# Redesigning a minibinder against a Polaribacter DUF4168 domain-containing protein

The target is a DUF4168 domain-containing protein from Polaribacter.

Target sequence: MKKVVLLVFIVLISLSTYSQKRFETAAKTTVEKMQKVISISEAEAEAIYKVELNSNKKRAEVRKENAGNKTEIQALMKEINQDKFQEIRKIIGKKKFQEWSSFLKEERSKK

Starting binder: DSERDALEMMLMQTMEEMDELEEELQMLMNSGGANNPAARQRIRQLRQQLRQNRKALQVLMRILDD

Predicted starting complex, target first:
């Protein structure tokens, strides 16, 4: 009994740690892609990483808190993404944000 | 100009939403979801949402390319 409860607890802790690492990896991947496409400083990259990571966590929280309500989840996701892009634009400025958006637009049009 | 800036934001949001929908669709397809009636319904909904977003994206891209 006690060993089974401990194993369940360890599995639950491991799942939480895996989710945090996945969010960190996704944020790092996005920043690394941006660094290859536009000229951003190390300070700007760190700030964008924090914005991306926070947004990933917020999206996960929204899905968990609103499970089963797909319409509410979609509305909250749109708000989170809007806030994320506004913060990034503030960090890198309008010109570099436009360079980044142009790259993504071109990349998607090649699909 | 501020109108063009707002349209660029809308473009970025539309592309992000499409990426999220495409990721969910891919996960359902990879998990064998086509063999599950509830998953098949979600797949149809995702495809319809992607079609709507693709049309919106095309309009936004056309406006911004002027």
């Amino acid at each position: 009994m006690k060993k089974v409860v401990l194993l369940v607890f360890i599995v639950l802790i491991s799942l939480s740690t895996y989710s945090q690492k996945r969010f960190e990896t996704a944020a790092k991947t996005t920043v690394e892609k941006m660094q290859k496409v536009i000229s951003i400083s190390e300070a700007e990259a760190e700030a964008i990483y924090k914005v991306e990571l926070n947004s990933n966590k917020k999206r996960a929280e929204v899905r968990k808190e609103n499970a089963g309500n797909k319409t509410e989840i979609q509305a909250l996701m749109k708000e989170i993404n809007q806030d994320k892009f506004q913060e990034i634009r503030k960090i890198i400025g309008k010109k570099k944000f436009q360079e980044w958006s142009s790259f993504l637009k071109e990349e998607r049009s090649k699909k | 100009d501020s109108e063009r800036d707002a349209l660029e934001m809308m473009l970025m949001q539309t592309m992000e939403e499409m990426d999220e929908l495409e990721e969910e669709l891919q996960m359902l397809m990879n998990s064998g979801g086509a063999n599950n009636p509830a998953a098949r319904q979600r797949i149809r909904q995702l495809r319809q949402q992607l079609r709507q977003n693709r049309k919106a994206l095309q309009v936004l891209m056309r406006i911004l390319d002027d």

Every structure and every effect on binding described here comes from computation, not experiment.

## M9E and D19Q

In the binder's first helix, Met9 rests against the target's Phe85, Gln86, Arg89 and Phe97, while Asp19 forms a salt bridge with target Arg108. Against the starting baseline, the pair likely loses on predicted binding. Glu9 keeps only Gln86 and Phe97, and Gln19 just grazes Arg108. Either a charge beside aromatic rings or the broken bridge could be responsible.

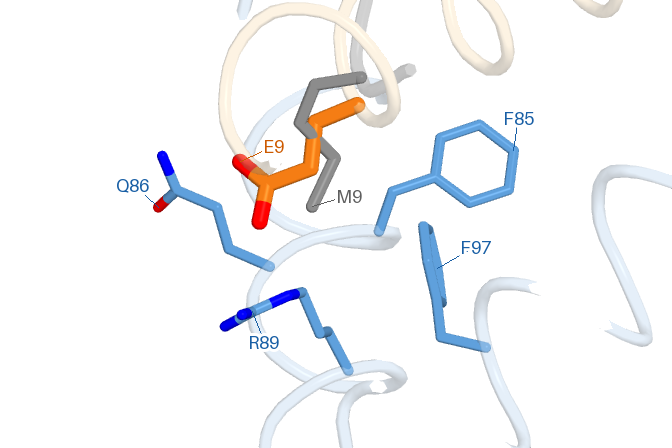
M9E beside target Phe85, Gln86, Arg89 and Phe97, with the old side chain gray, the new one orange and target residues blue. Each close-up shows one of several predicted models, with close polar atoms joined by dashes; some don't hold up in repeat predictions, and the text doesn't count them.

## E20N and L57H

Binder Glu20 hydrogen-bonds to target Asn81, and Leu57, in the second helix, leans on target Arg108. With both changes installed, the design is predicted to prove an inferior binder. Asn20 finds no lasting partner and His57 hardly reaches Arg108, so either loss may contribute.

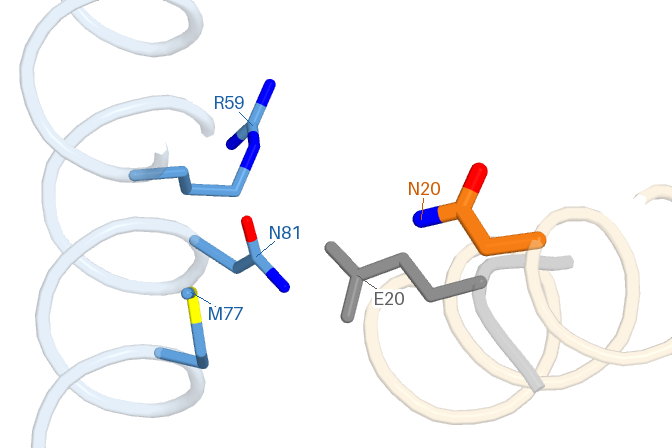
E20N with target Arg59, Met77 and Asn81.

## Q13A and E16Q

Binder Gln13 touches target Gln82, while Glu16 lies against target Asn81 and Phe85 and pairs with Lys84. Together the changes appear to improve predicted binding, and this variant becomes the baseline.

Ala13 fits against Asn81 and Gln82. Gln16 stays on Phe85 and trades the salt bridge for hydrogen bonds to Asn81 and Lys84. A neutral amide may suit this partly aromatic spot, though the credit cannot be divided. Binder Asp19 also gains a bridge to target Lys111.

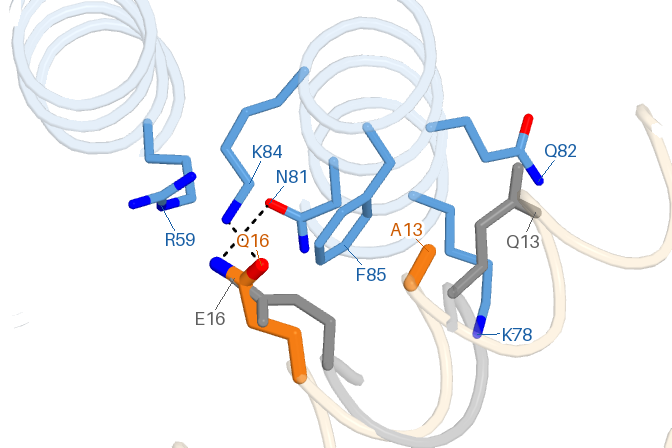
E16Q and Q13A near target Asn81, Gln82, Lys84 and Phe85.

## D5H and E8D

Binder Asp5 pairs with target Arg89, while Glu8 touches target Phe97 and hydrogen-bonds to Ser101. For this variant, modelled binding probably deteriorates. His5 hydrogen-bonds to Arg89 but lacks the complementary charge, and Asp8 leaves its partners for a bridge to target Lys105. The new contacts apparently do not repay the old.

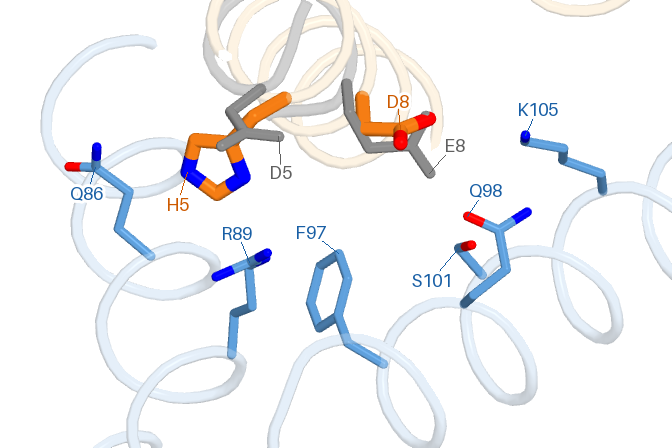
E8D and D5H near target Arg89, Phe97, Ser101 and Lys105.

## M9Q, M10L and M15Q

In the baseline, Met9 spans target Gln82, Phe85, Gln86, Arg89 and Phe97. Binder Met10 skims Gln82, and Met15 covers target Leu104, Lys105 and Arg108. With these changes, the binder is expected to bind far less tightly. Leu10 settles against Gln82, but Gln9 loses Gln82 and Arg89, and Gln15 loses Leu104. Putting polar amides on hydrophobic surfaces is a plausible cause.

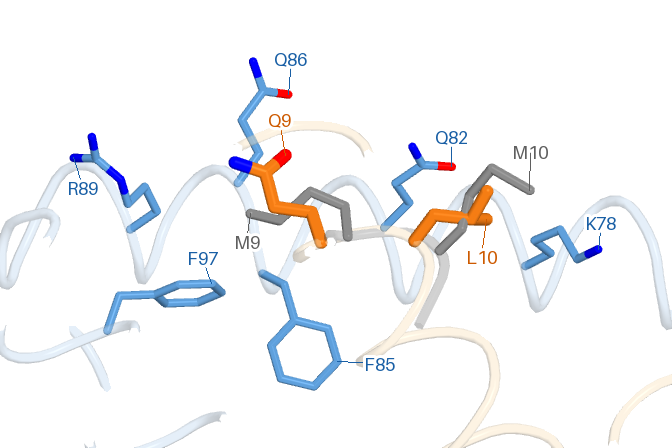
M9Q and M10L near target Gln82, Phe85, Gln86 and Phe97.

## E8H, M9Y and Q16N

Binder Glu8 and Met9 both touch target Phe97, and Gln16 hydrogen-bonds to target Asn81 and Lys84. What these changes do to predicted binding is weaken it greatly. His8 keeps the hydrogen bond to target Ser101, but neither it nor Tyr9 engages Phe97, and Asn16 loses its hydrogen bonds. The rigid rings may fit poorly here.

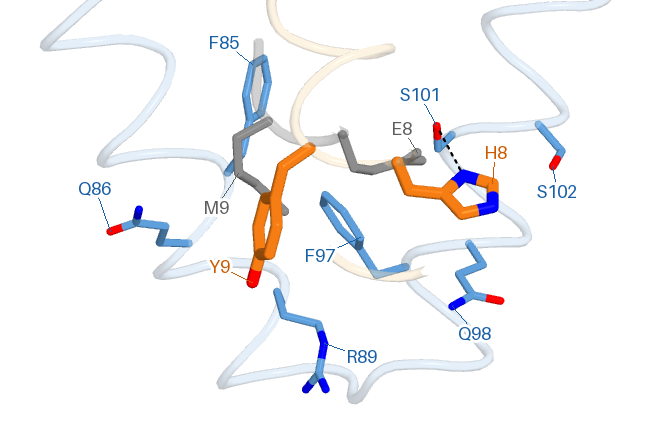
M9Y and E8H near target Phe85, Gln86, Phe97 and Ser101.

## M10T, L11H and M15F

Binder Met10 brushes target Gln82, Leu11 rests on target Lys105, and Met15 lies across Leu104, Lys105 and Arg108. Against the baseline, this variant likely loses heavily on predicted binding. The modelled complex is too uncertain to reveal new contacts or say which change is responsible.

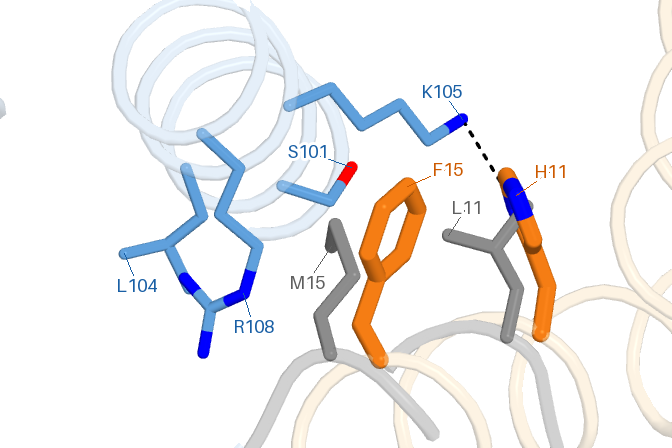
M15F and L11H with target Ser101, Leu104, Lys105 and Arg108.

## E17D

Binder Glu17 makes only glancing contact with target Lys78. With E17D installed, the design is predicted to prove an inferior binder. Yet Asp17 lies against Lys78 and hydrogen-bonds to target Asn81, so the contacts do not explain the result.

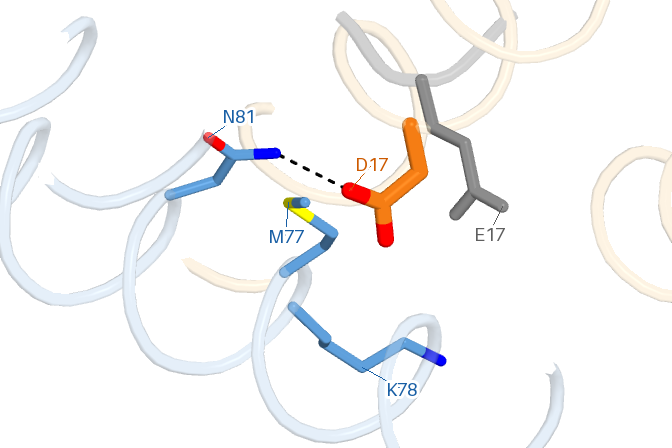
E17D with target Met77, Lys78 and Asn81.

## E8I, M9A and M15F

Binder Glu8 hydrogen-bonds to target Ser101, Met9 covers the patch around target Phe85 and Phe97, and Met15 sits by target Leu104. The combination appears to impair predicted binding. Phe15 keeps the methionine's partners, but Ile8 cannot make the hydrogen bond and Ala9 reaches only Phe85. Alanine may be too small for this patch.

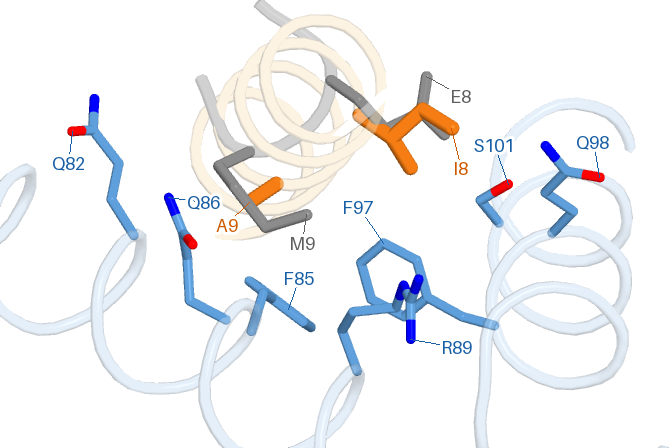
M9A and E8I near target Phe85, Phe97 and Ser101.

## E22D

Binder Glu22 bridges to target Arg108 and Lys111. For the E22D variant, modelled binding probably deteriorates. Asp22 loses both bridges and scarcely meets Arg108. The charge is the same, so the shorter reach is the likely cause.

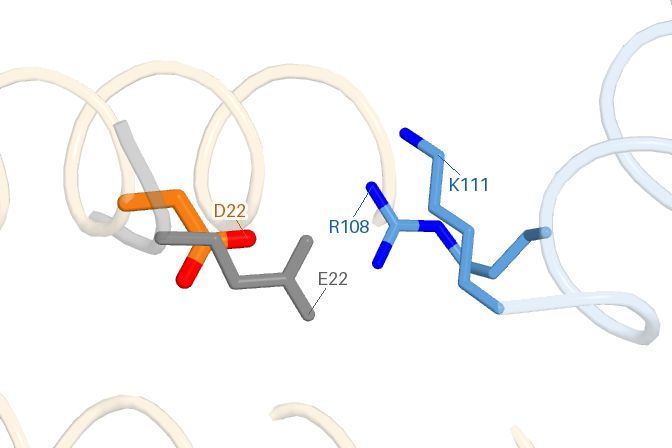
E22D with target Arg108 and Lys111.

## E8D, A13V and E20H

Binder Glu8 meets target Phe97 and Ser101, Ala13 meets Asn81 and Gln82, and Glu20, in this baseline, pairs with target Arg59. With these changes, the binder is expected to bind about as tightly, and the baseline stays.

This time Asp8 keeps its partners. Val13 touches target Lys78, Gln82 and Phe85, and His20 hydrogen-bonds to Asn81. These gains may offset the lost bridges to target Arg59 and Lys111.

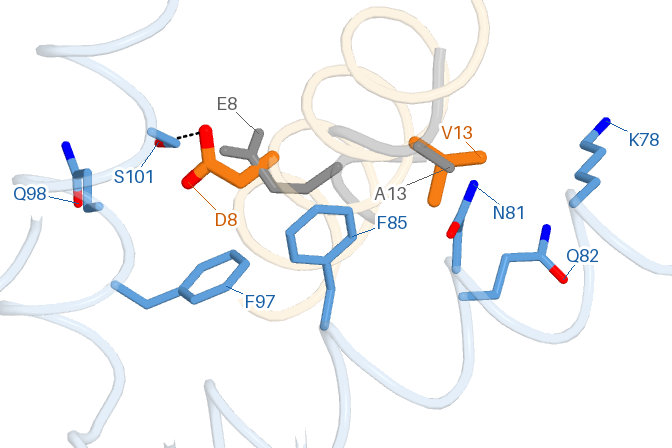
A13V and E8D near target Lys78, Gln82, Phe85, Phe97 and Ser101.

## E20L

Binder Glu20 forms a salt bridge with target Arg59. What E20L does to predicted binding is leave it much as it is. Leu20 only skirts target Arg59, Arg63 and Asn81, which suggests that the bridge adds little.

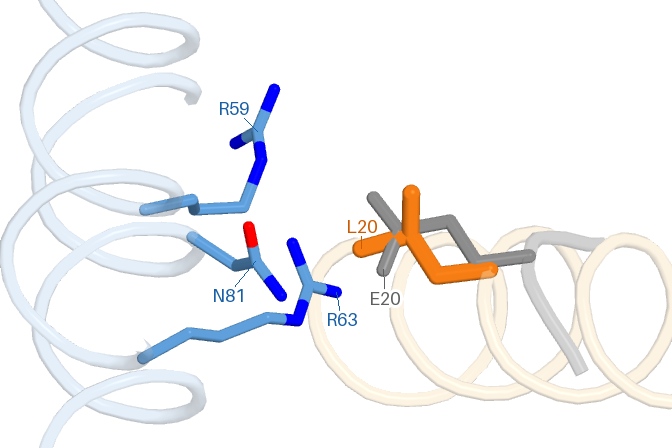
E20L with target Arg59, Arg63 and Asn81.

## A13G, Q16N and E20D

Binder Ala13 sits against target Asn81 and Gln82, Gln16 hydrogen-bonds to Asn81 and Lys84, and Glu20 pairs with Arg59. Against the baseline, the trio likely loses on predicted binding. Asn16 and Asp20 preserve their polar links, while Gly13 makes only faint contact. Glycine's missing methyl group and poor helix propensity are suspects, though it is not tested alone.

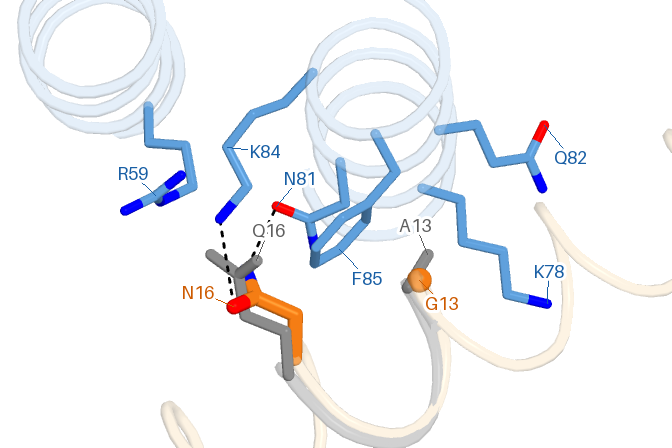
Q16N and A13G near target Asn81, Gln82, Lys84 and Phe85.

## Q45D

Gln45, in the binder's second helix, hydrogen-bonds to target Lys70. With Q45D installed, the design is predicted to prove a roughly equivalent binder. Asp45 forms a salt bridge with Lys70, but exchanging one polar link for another seems to gain little here.

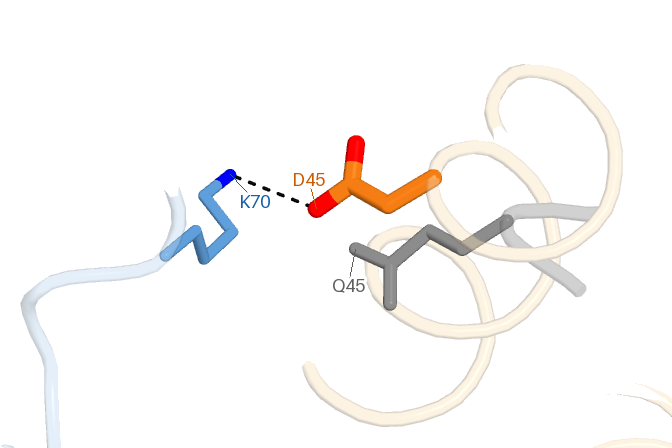
Q45D with target Lys70.

## R42A

Binder Arg42 sits close to target Lys70, which is also positive. R42A appears to have essentially no effect on predicted binding. Ala42 has no stable target contact, so any repulsion it relieves is probably weak.

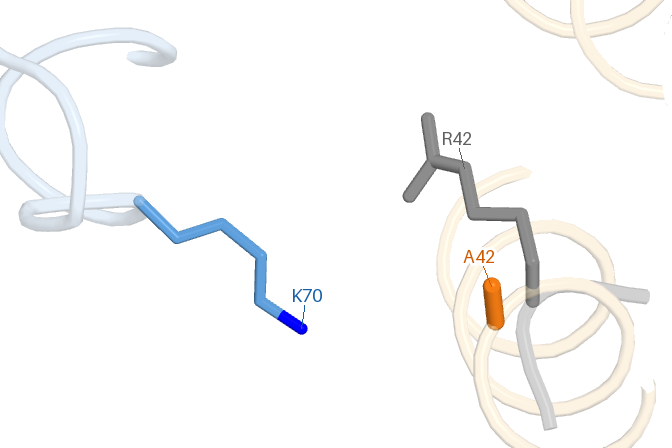
R42A with target Lys70.

## M9I

Binder Met9 contacts target Gln82, Phe85, Gln86, Arg89 and Phe97. For the M9I variant, modelled binding probably improves, making it the baseline.

Ile9 keeps Gln82, Gln86 and Phe97 but gives up Phe85 and Arg89. Nearby, binder Asp5 regains a bridge to target Lys94, and Glu8 nestles against target Ser101. A compact hydrophobic side chain may let this end of the helix seat better.

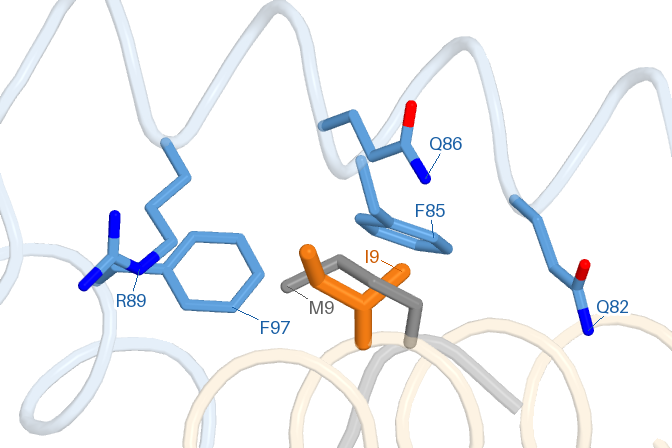
M9I with target Gln82, Phe85, Gln86, Arg89 and Phe97.

## E17S, R40Q and L46T

In this baseline, binder Glu17 hydrogen-bonds to target Gln74, while Arg40 and Leu46 have no consistent target partners. With these changes, the binder is expected to bind more tightly, and all three are kept.

Ser17 lightly touches target Gln74, Lys78 and Asn81, Thr46 grazes Lys70, and Gln40 stays clear. These contacts do not explain the gain. The effect may be indirect, since binder Glu24 now bridges to Lys70 and Gln49 rests against it.

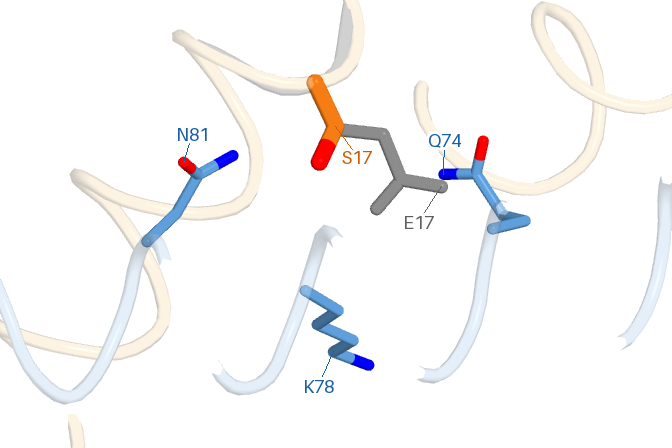
E17S with target Gln74, Lys78 and Asn81.

## The resulting design

The best design carries M9I, Q13A, E16Q, E17S, R40Q and L46T. It is predicted to bind far better than the start, with a confidently modelled interface.

Final binder: DSERDALEIMLMATMQSMDELEEELQMLMNSGGANNPAAQQRIRQTRQQLRQNRKALQVLMRILDD

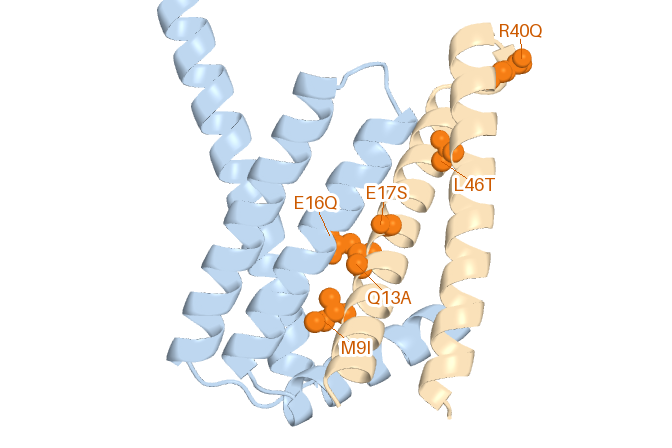
The whole final complex, with the target pale blue, the binder pale orange and side chains that differ from the start as orange spheres.

## What this target wants

The predictions favor a hydrophobic stripe on the binder's first helix. Ile9, Met12 and Met15 cover the target surface around Phe85, Phe97, Trp100 and Leu104, with Leu11 against Lys105. Position 9 does best with isoleucine, while variants with polar, aromatic or tiny residues there all lose ground, though always alongside other changes. Met12 is never varied, so its role rests on contacts alone.

Around that stripe, the predictions favor acids facing the target's positive residues: binder Asp5 toward Arg89 and Lys94, and Asp19 and Glu22 toward Arg108 and Lys111. Position 22 seems to need glutamate's length. Near target Asn81, they favor the pairing of a small Ala13 with a neutral Gln16. Binder positions 20, 42 and 45 tolerate the single changes tried.

The models argue against aspartate at 17 or 22 and, less certainly, against glycine at 13, glutamine at 15 and removing the charge at 5 or 19.